# A nanobody against a bacterial ATP-binding protein

The binder, a nanobody, covers a patch of β-strands and adjoining loops on a bacterial ATP-binding protein. The strands carry mostly nonpolar side chains, while the loops mix nonpolar, small and acidic residues.

Target sequence: MQQGESLTLEFKSDAKCLPDCDLIAAVVSLANTNGGSLILGVEGSGEVTGLHRKHQSMQGLSAFIANKTTPPVFVEVIGHQLDDCTIAQIIVQKSRQLISTSEDLLQHRRFVVA

Starting binder: QVQLVESGGGLVQAGDSLTLSCAASGRSISTYSMGWFRQHPGKEREFVASILRNVDLAYYADSVKGRFTISRDDVKNMVYLQMNSLKPEDTAVYYCAAKRRVSFRTGAEDYDYWGQGTQVTVSS

Predicted complex (target, then binder):
Amino acid sequence: MQQGESLTLEFKSDAKCLPDCDLIAAVVSLANTNGGSLILGVEGSGEVTGLHRKHQSMQGLSAFIANKTTPPVFVEVIGHQLDDCTIAQIIVQKSRQLISTSEDLLQHRRFVVA
Amino acid sequence: QVQLVESGGGLVQAGDSLTLSCAASGRSISTYSMGWFRQHPGKEREFVASILRNVDLAYYADSVKGRFTISRDDVKNMVYLQMNSLKPEDTAVYYCAAKRRVSFRTGAEDYDYWGQGTQVTVSS
């Protein structure tokens, strides 16, 4: 049995519209270590800056992540409305298999500005 | 303007559980992010846990993850810290604190209002 559920929060800024490849790399890193949550819209300092306008919708994000990981990683995505902005929590379970990213990069973003 | 009073501290054995309570008055805690800090003898206060206002998203110090759970009841104006699997290293004065800012920052300087503290002692 793997060590219990990780309460790790990994912060990623979306102030400059986080590239899809960086998002996927962060998910893969969590899956290959202890799992946890990737929090999008928070600076490394812990300051909340929110999702970029282009990333206000989380629709399709879990399918996008599964499609870009080998073997596929299935995540849960939760949006949190904080005062005047939104952040995304991407819950990543630790994988028993080593996860890699697709070699074919998509240049189109999965997030859609609402 | 919010006043915070901690309770529930005491002497326990290693491995035991304990629940701390923080009663707020003067203002509703719904407008604050709430946190717990602790102070070991001769040390500065260190972050334990916080829970953001308006969402049920909590953040923990690495030393307590998986063992401690922060919660809030905005109707009762209460904040709780459930402490499980206590260790002698958890011995400290525990403080309830409030801030208006919504952030994952862990510095005591971000918190504007503080309780007087409650002693927790964990014997081996």

Numbering runs sequentially along each chain and follows no antibody scheme. All structures and changes in binding are computed predictions, unconfirmed by experiment. Each trial modifies the template, the best design so far, and only an improvement is carried forward.

## Trial 1: K99->R and F104->L

Both replacements lie in the binder's CDR3 loop. K99 has no lasting contact, whereas F104 rests against target L9, F11, V42, G46, V48 and I87. With the pair, the binder's predicted hold loosens.

Leucine keeps only target F11 and G46, including a backbone hydrogen bond to G46. R99 stays unengaged, and binder L57 gains target I39. The lost ring is the likelier cause, though the replacements are not separated.

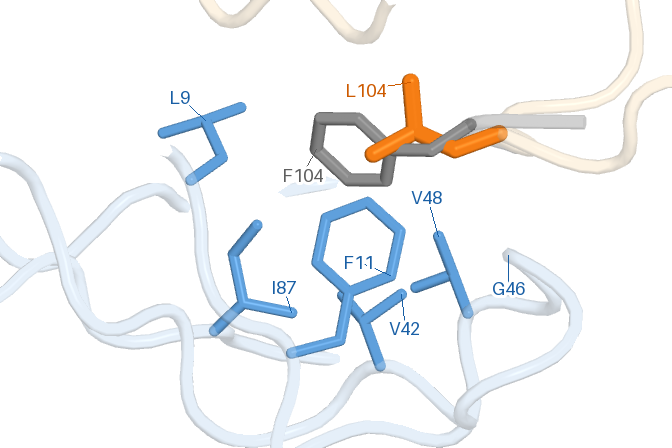
F104->L beside target L9, F11, V42 and G46, with the old side chain gray, the new one orange and target residues blue. Dashes in these pictures mark polar contacts in a single prediction; the text counts only contacts that most of the models share.

## Trial 2: L57->S

L57, in CDR2, leans on target H80. For the L57->S variant, the computed strength of binding shrinks sharply.

The variant cannot be placed reliably on the target, so its contacts are unknown. Small, polar serine plausibly removes needed nonpolar surface.

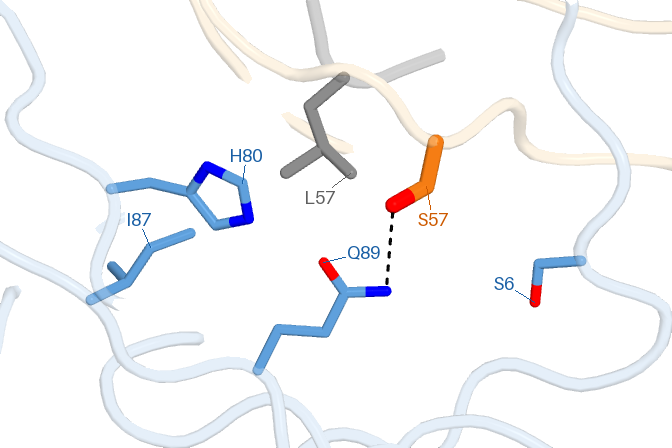
L57->S near target H80, I87 and Q89.

## Trial 3: L57->F

The same leucine beside target H80 now becomes aromatic. This variant is predicted to bind far more loosely.

The ring meets target L9, I39 and Q89 instead, while binder F104 loses target L9 and binder R105 loses target G46. Extra bulk here may disturb the seating of CDR3.

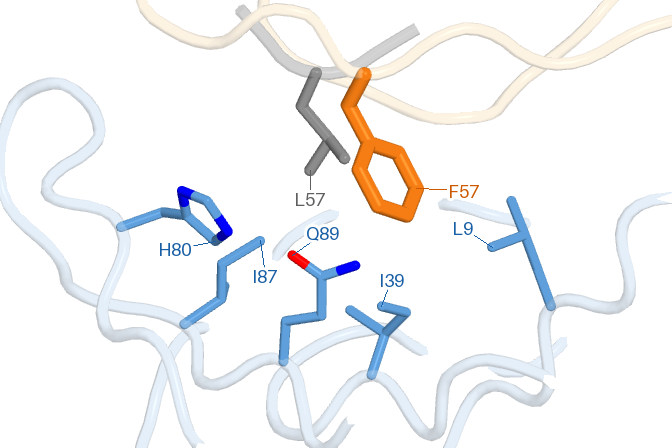
L57->F among target L9, I39, H80 and Q89.

## Trial 4: Y59->W

Y59, in CDR2, lies against target L9. The Y59->W variant is expected to perform about on par with the template.

Tryptophan still covers L9, although binder L57 leaves target H80. The larger ring seems to fit without adding anything, and tyrosine stays.

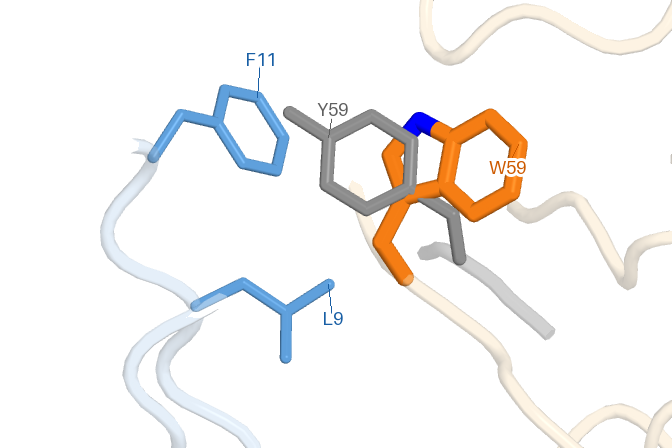
Y59->W beside target L9 and F11.

## Trial 5: R53->L

R53, in CDR2, forms a salt bridge with target D83. R53->L greatly weakens predicted binding.

Leucine settles on target L82, the binder shifts, and its V55 loses L82. The charge pair, which leucine cannot form, probably helps hold the loop in position.

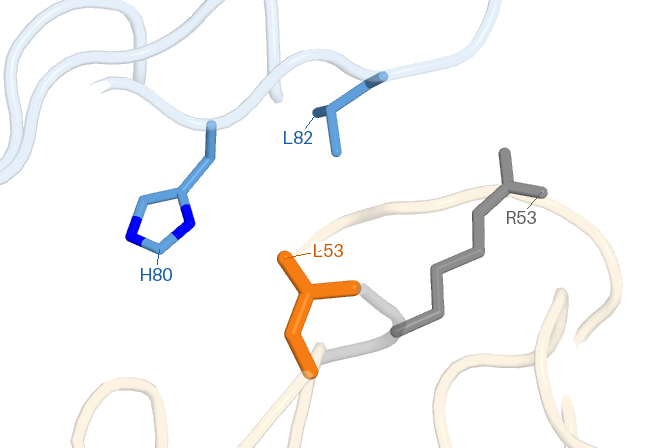
R53->L near target H80 and L82, with the old binder laid onto the new pose.

## Trial 6: Y59->F and R101->N

Y59 touches target L9, while R101, in CDR3, has no stable partner. In the double variant, the modelled association is much weaker than in the template.

The binder docks differently, putting F59 against target V42, V48, L82 and I87, with N101 unengaged. The lost hydroxyl, the lost charge or both could be responsible.

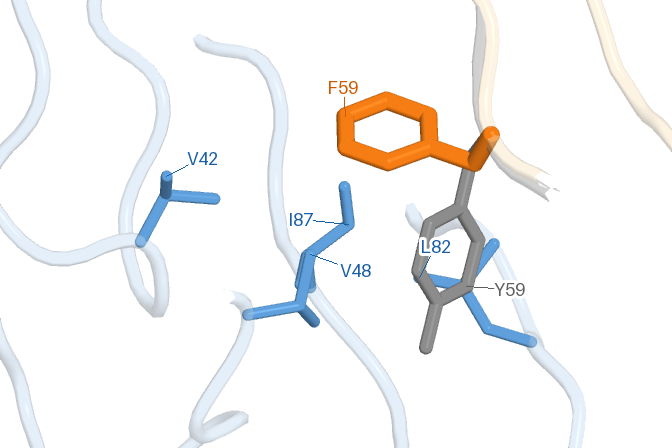
Y59->F near target V42, V48, L82 and I87, with the old binder laid onto the new pose.

## Trial 7: V102->N and R105->I

In CDR3, V102 contacts target L82 and R105 contacts target G46. With both replaced, the predicted hold tightens, and the variant becomes the template.

I105 lies along target G46 and E47, while N102 only grazes target V48, L82 and D83. Binder R101 gains a salt bridge to E47, and binder F104 loses target V48 and I87. A better fit along the E47 loop may explain the gain, but neither replacement can be credited alone.

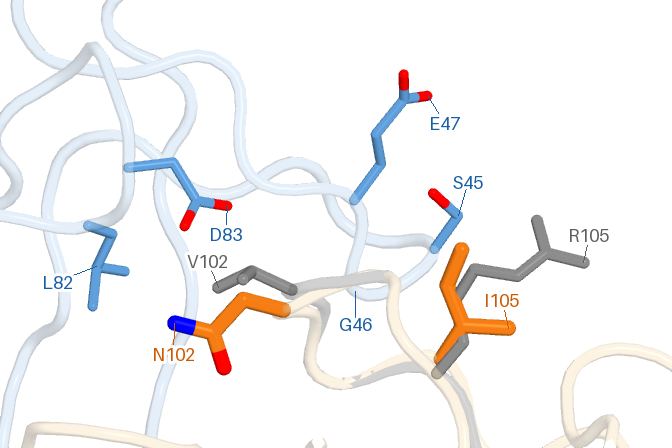
R105->I and V102->N near target G46, E47, L82 and D83.

## Trial 8: S103->N

S103, in CDR3, brushes target G46, E47 and V48. For the S103->N variant, the computed strength of binding grows, and the replacement is kept.

Asparagine touches the same residues just as lightly, so the contacts do not explain the gain.

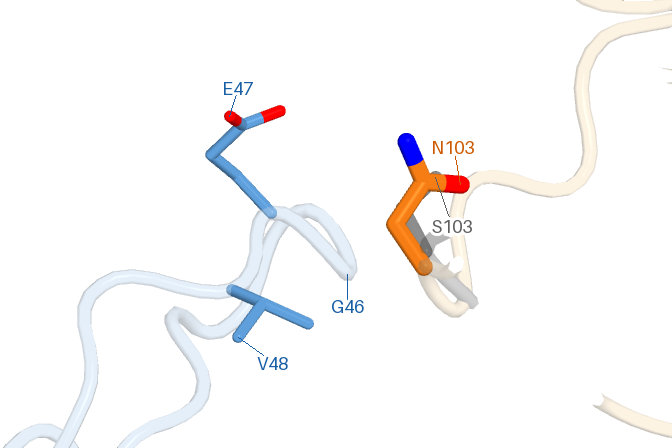
S103->N beside target G46, E47 and V48.

## Trial 9: D110->E

D110, in CDR3, makes no persistent contact with the target. The D110->E variant is predicted to bind much like the template, which stands.

Glutamate is equally unengaged and keeps the negative charge, so the interface probably changes little.

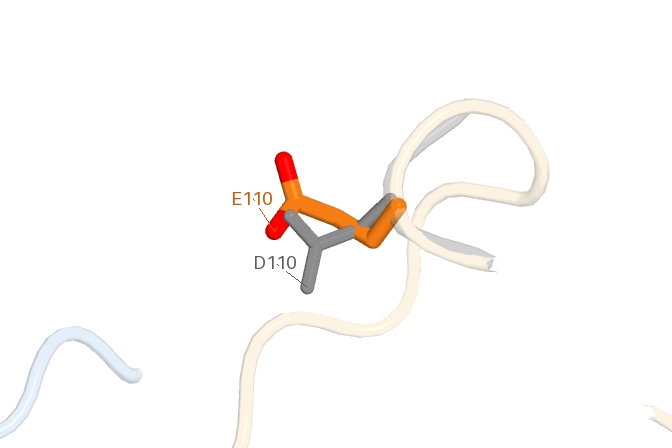
D110->E, with no target residue close enough to draw.

## Trial 10: F104->M

F104 now sits against target L9, F11, V42 and G46. The F104->M variant is expected to perform worse than the template.

Methionine keeps the backbone hydrogen bond but misses L9, and binder L57 loses target H80. A flexible chain apparently fills this site less well than a broad ring.

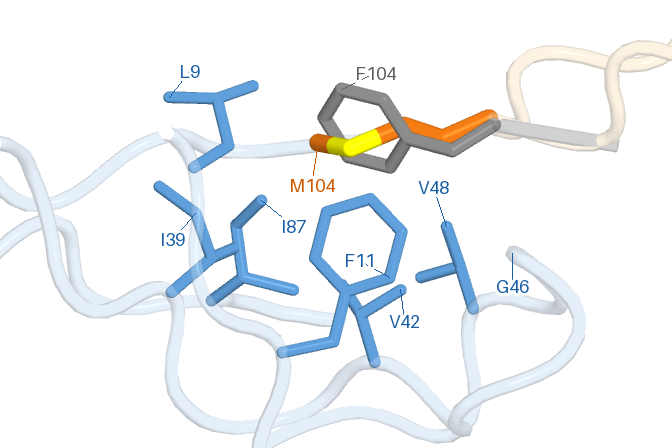
F104->M among target L9, F11, V42 and G46.

## Trial 11: A58->P

A58, in CDR2, only skims target L9. A58->P improves predicted binding and enters the template.

Proline's own contact is equally faint, but binder L57 gains target I39 and binder F104 regains target V48. By restricting the backbone, proline may hold its neighbours in a favorable arrangement.

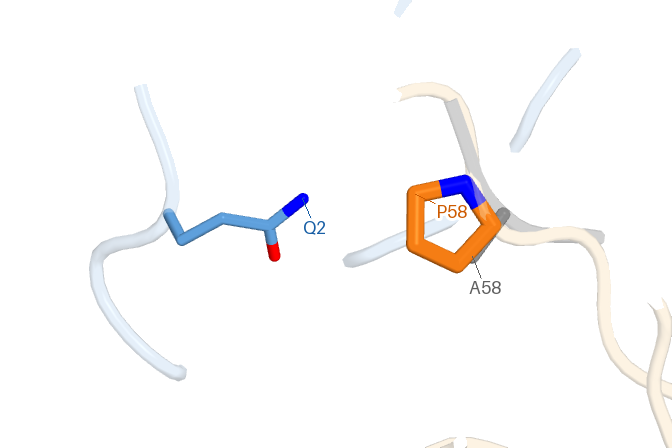
A58->P with target Q2.

## Trial 12: P58->A and I105->G

P58 grazes target L9, and I105 covers target G46 and E47. In the double variant, the modelled association is far weaker than in the template.

A58 still grazes L9, G105 scarcely reaches target S45 and G46, and binder L57 loses target I39. Binder N103 gains a hydrogen bond to target E47 and contact with target V48, evidently too little to compensate. Both replacements remove nonpolar surface and free the backbone, so both may contribute.

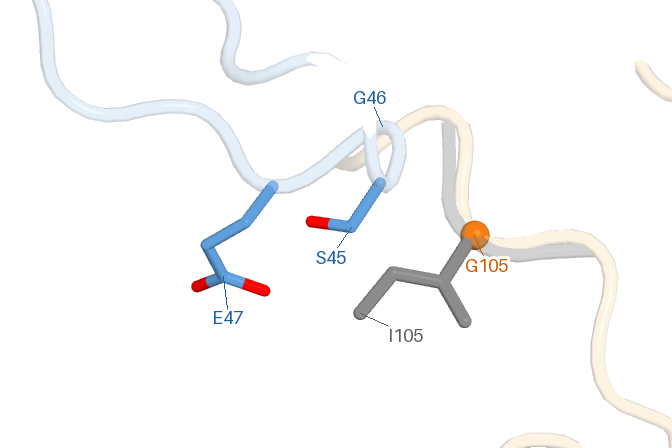
I105->G beside target S45, G46 and E47.

## Trial 13: P58->H

The proline that skims target L9 becomes histidine. With P58->H, the predicted hold loosens.

Histidine touches L9 no more firmly, and binder L57 loses target I39 and Q89. As with alanine, the cost seems indirect, arising from a less well placed neighbour.

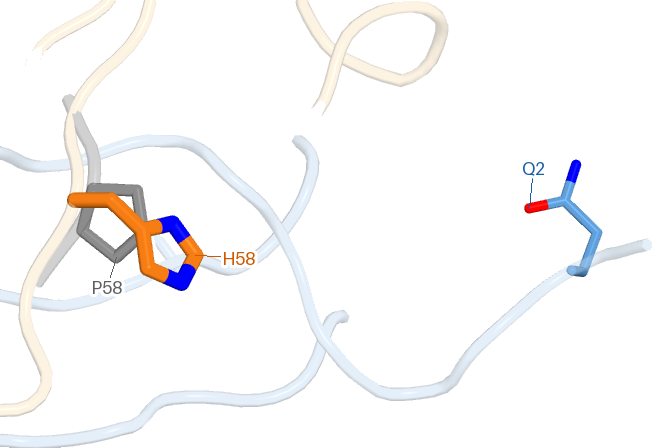
P58->H with target Q2.

## Trial 14: N102->Y and F104->M

N102 lightly meets target V48, L82 and D83, while F104 engages target L9, F11, V42, G46 and V48. For this variant, the computed strength of binding falls steeply.

Y102 rests on L82, but M104 misses L9 and V48. Binder L57 loses target H80 and Q89, and binder I105 loses target E47. Methionine is already unfavorable alone, and tyrosine's bulk may add strain.

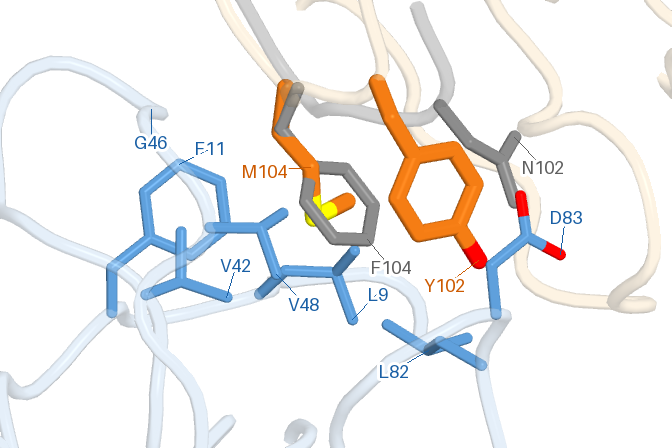
F104->M and N102->Y near target L9, F11, V48 and L82.

## Trial 15: N102->I

Here only N102, at the fringe of target V48, L82 and D83, changes. N102->I has essentially no effect on predicted binding and is not kept.

Isoleucine contacts L82 as binder L52 gives it up, and binder framework residue K65 gains target L7. These exchanges may roughly cancel.

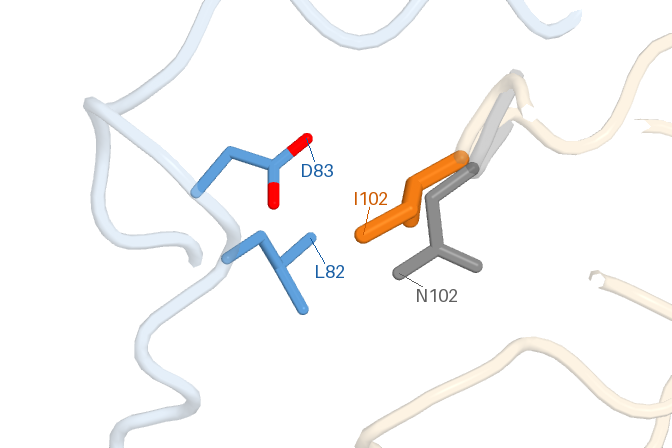
N102->I beside target L82 and D83.

## Trial 16: L57->F and F104->L

L57 touches target I39, H80 and Q89, and F104 spans target L9, F11, V42, G46 and V48. With their side chains swapped, the modelled association is much weaker than in the template.

F57 trades Q89 for L9 on the target, while L104 loses L9 and V48. The binder's composition is unchanged, which suggests that shape at each site matters more than overall hydrophobicity.

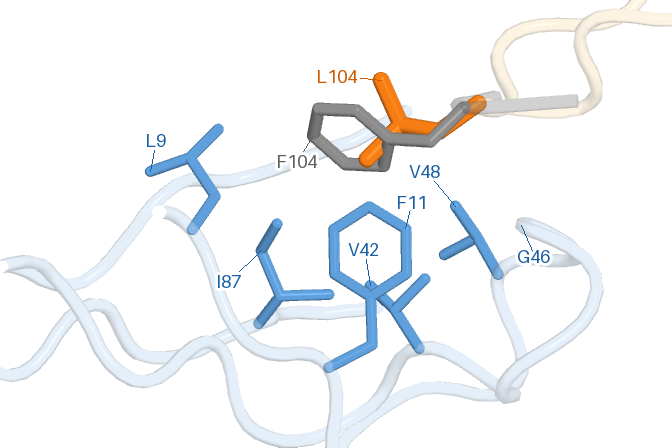
F104->L among target L9, F11, V42, G46 and V48.

## Trial 17: R101->K and N102->V

R101 no longer has a stable partner in this template, and N102 brushes target V48, L82 and D83. The variant is predicted to bind about as tightly as the template, which stays.

K101 is also unengaged, and V102 takes over target L82 from binder L52. Valine's harmless return hints that the gain in trial 7 owes more to R105->I.

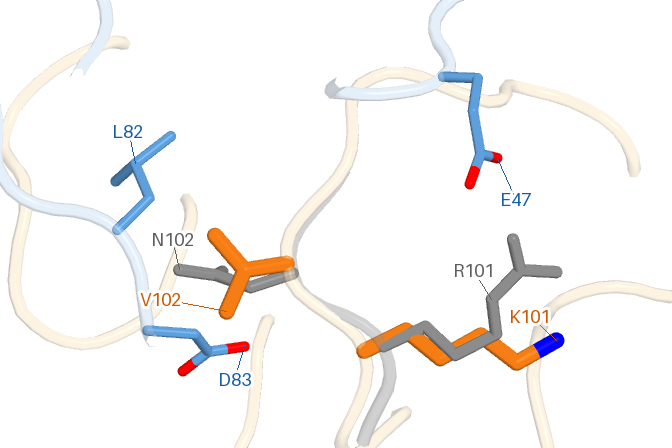
N102->V and R101->K near target E47, L82 and D83.

## Trial 18: V55->F

V55, in CDR2, rests on target H80 and L82. The V55->F variant is expected to perform worse than the template.

The ring keeps both and adds target I87. However, binder L52 loses L82, and binder L57 moves from target I39 and H80 to L9. The larger side chain probably crowds its neighbours.

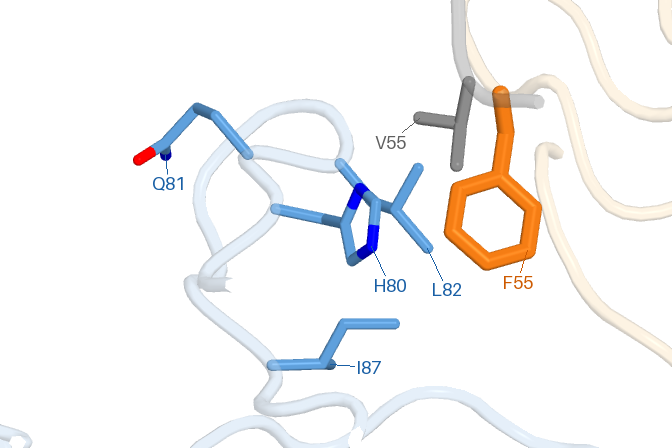
V55->F beside target H80, L82 and I87.

## The final design

The best design carries A58->P, V102->N, S103->N and R105->I. It is predicted to bind far better than the starting binder, with a confidently modelled interface.

Final binder: QVQLVESGGGLVQAGDSLTLSCAASGRSISTYSMGWFRQHPGKEREFVASILRNVDLPYYADSVKGRFTISRDDVKNMVYLQMNSLKPEDTAVYYCAAKRRNNFITGAEDYDYWGQGTQVTVSS

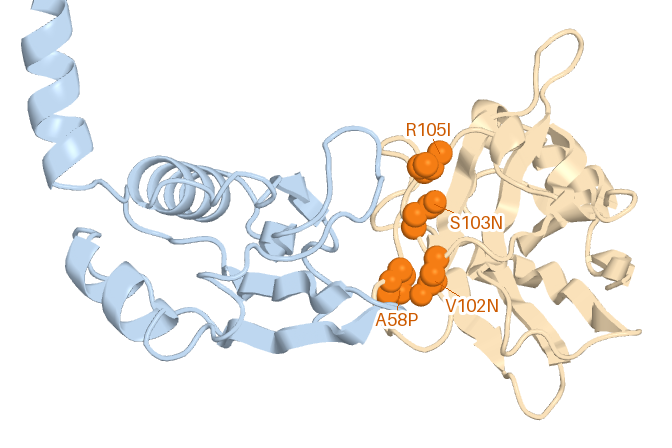
The final complex, with the target pale blue, the binder pale orange and side chains that differ from the start as orange spheres.

## What the target wants

In CDR3, the predictions favor phenylalanine at binder position 104, covering the nonpolar patch around target L9, F11 and V42 while its backbone bonds to target G46. Isoleucine at 105 appears to suit the target's G46 and E47, and asparagine is preferred to serine at 103 for reasons the contacts leave open. Position 102 accepts asparagine, valine or isoleucine.

In CDR2, they favor arginine at 53 opposite target D83, compact valine at 55 on target H80 and L82, and leucine at 57 among target I39, H80 and Q89. Proline at 58 probably steadies this loop, and tyrosine or tryptophan at 59 covers target L9.

The predictions argue against removing the charge at 53, placing phenylalanine at 55 or 57, shrinking 57 to serine, or exchanging the ring at 104 for a nonaromatic chain. On this surface, a side chain's new contacts count for little when its neighbours lose theirs.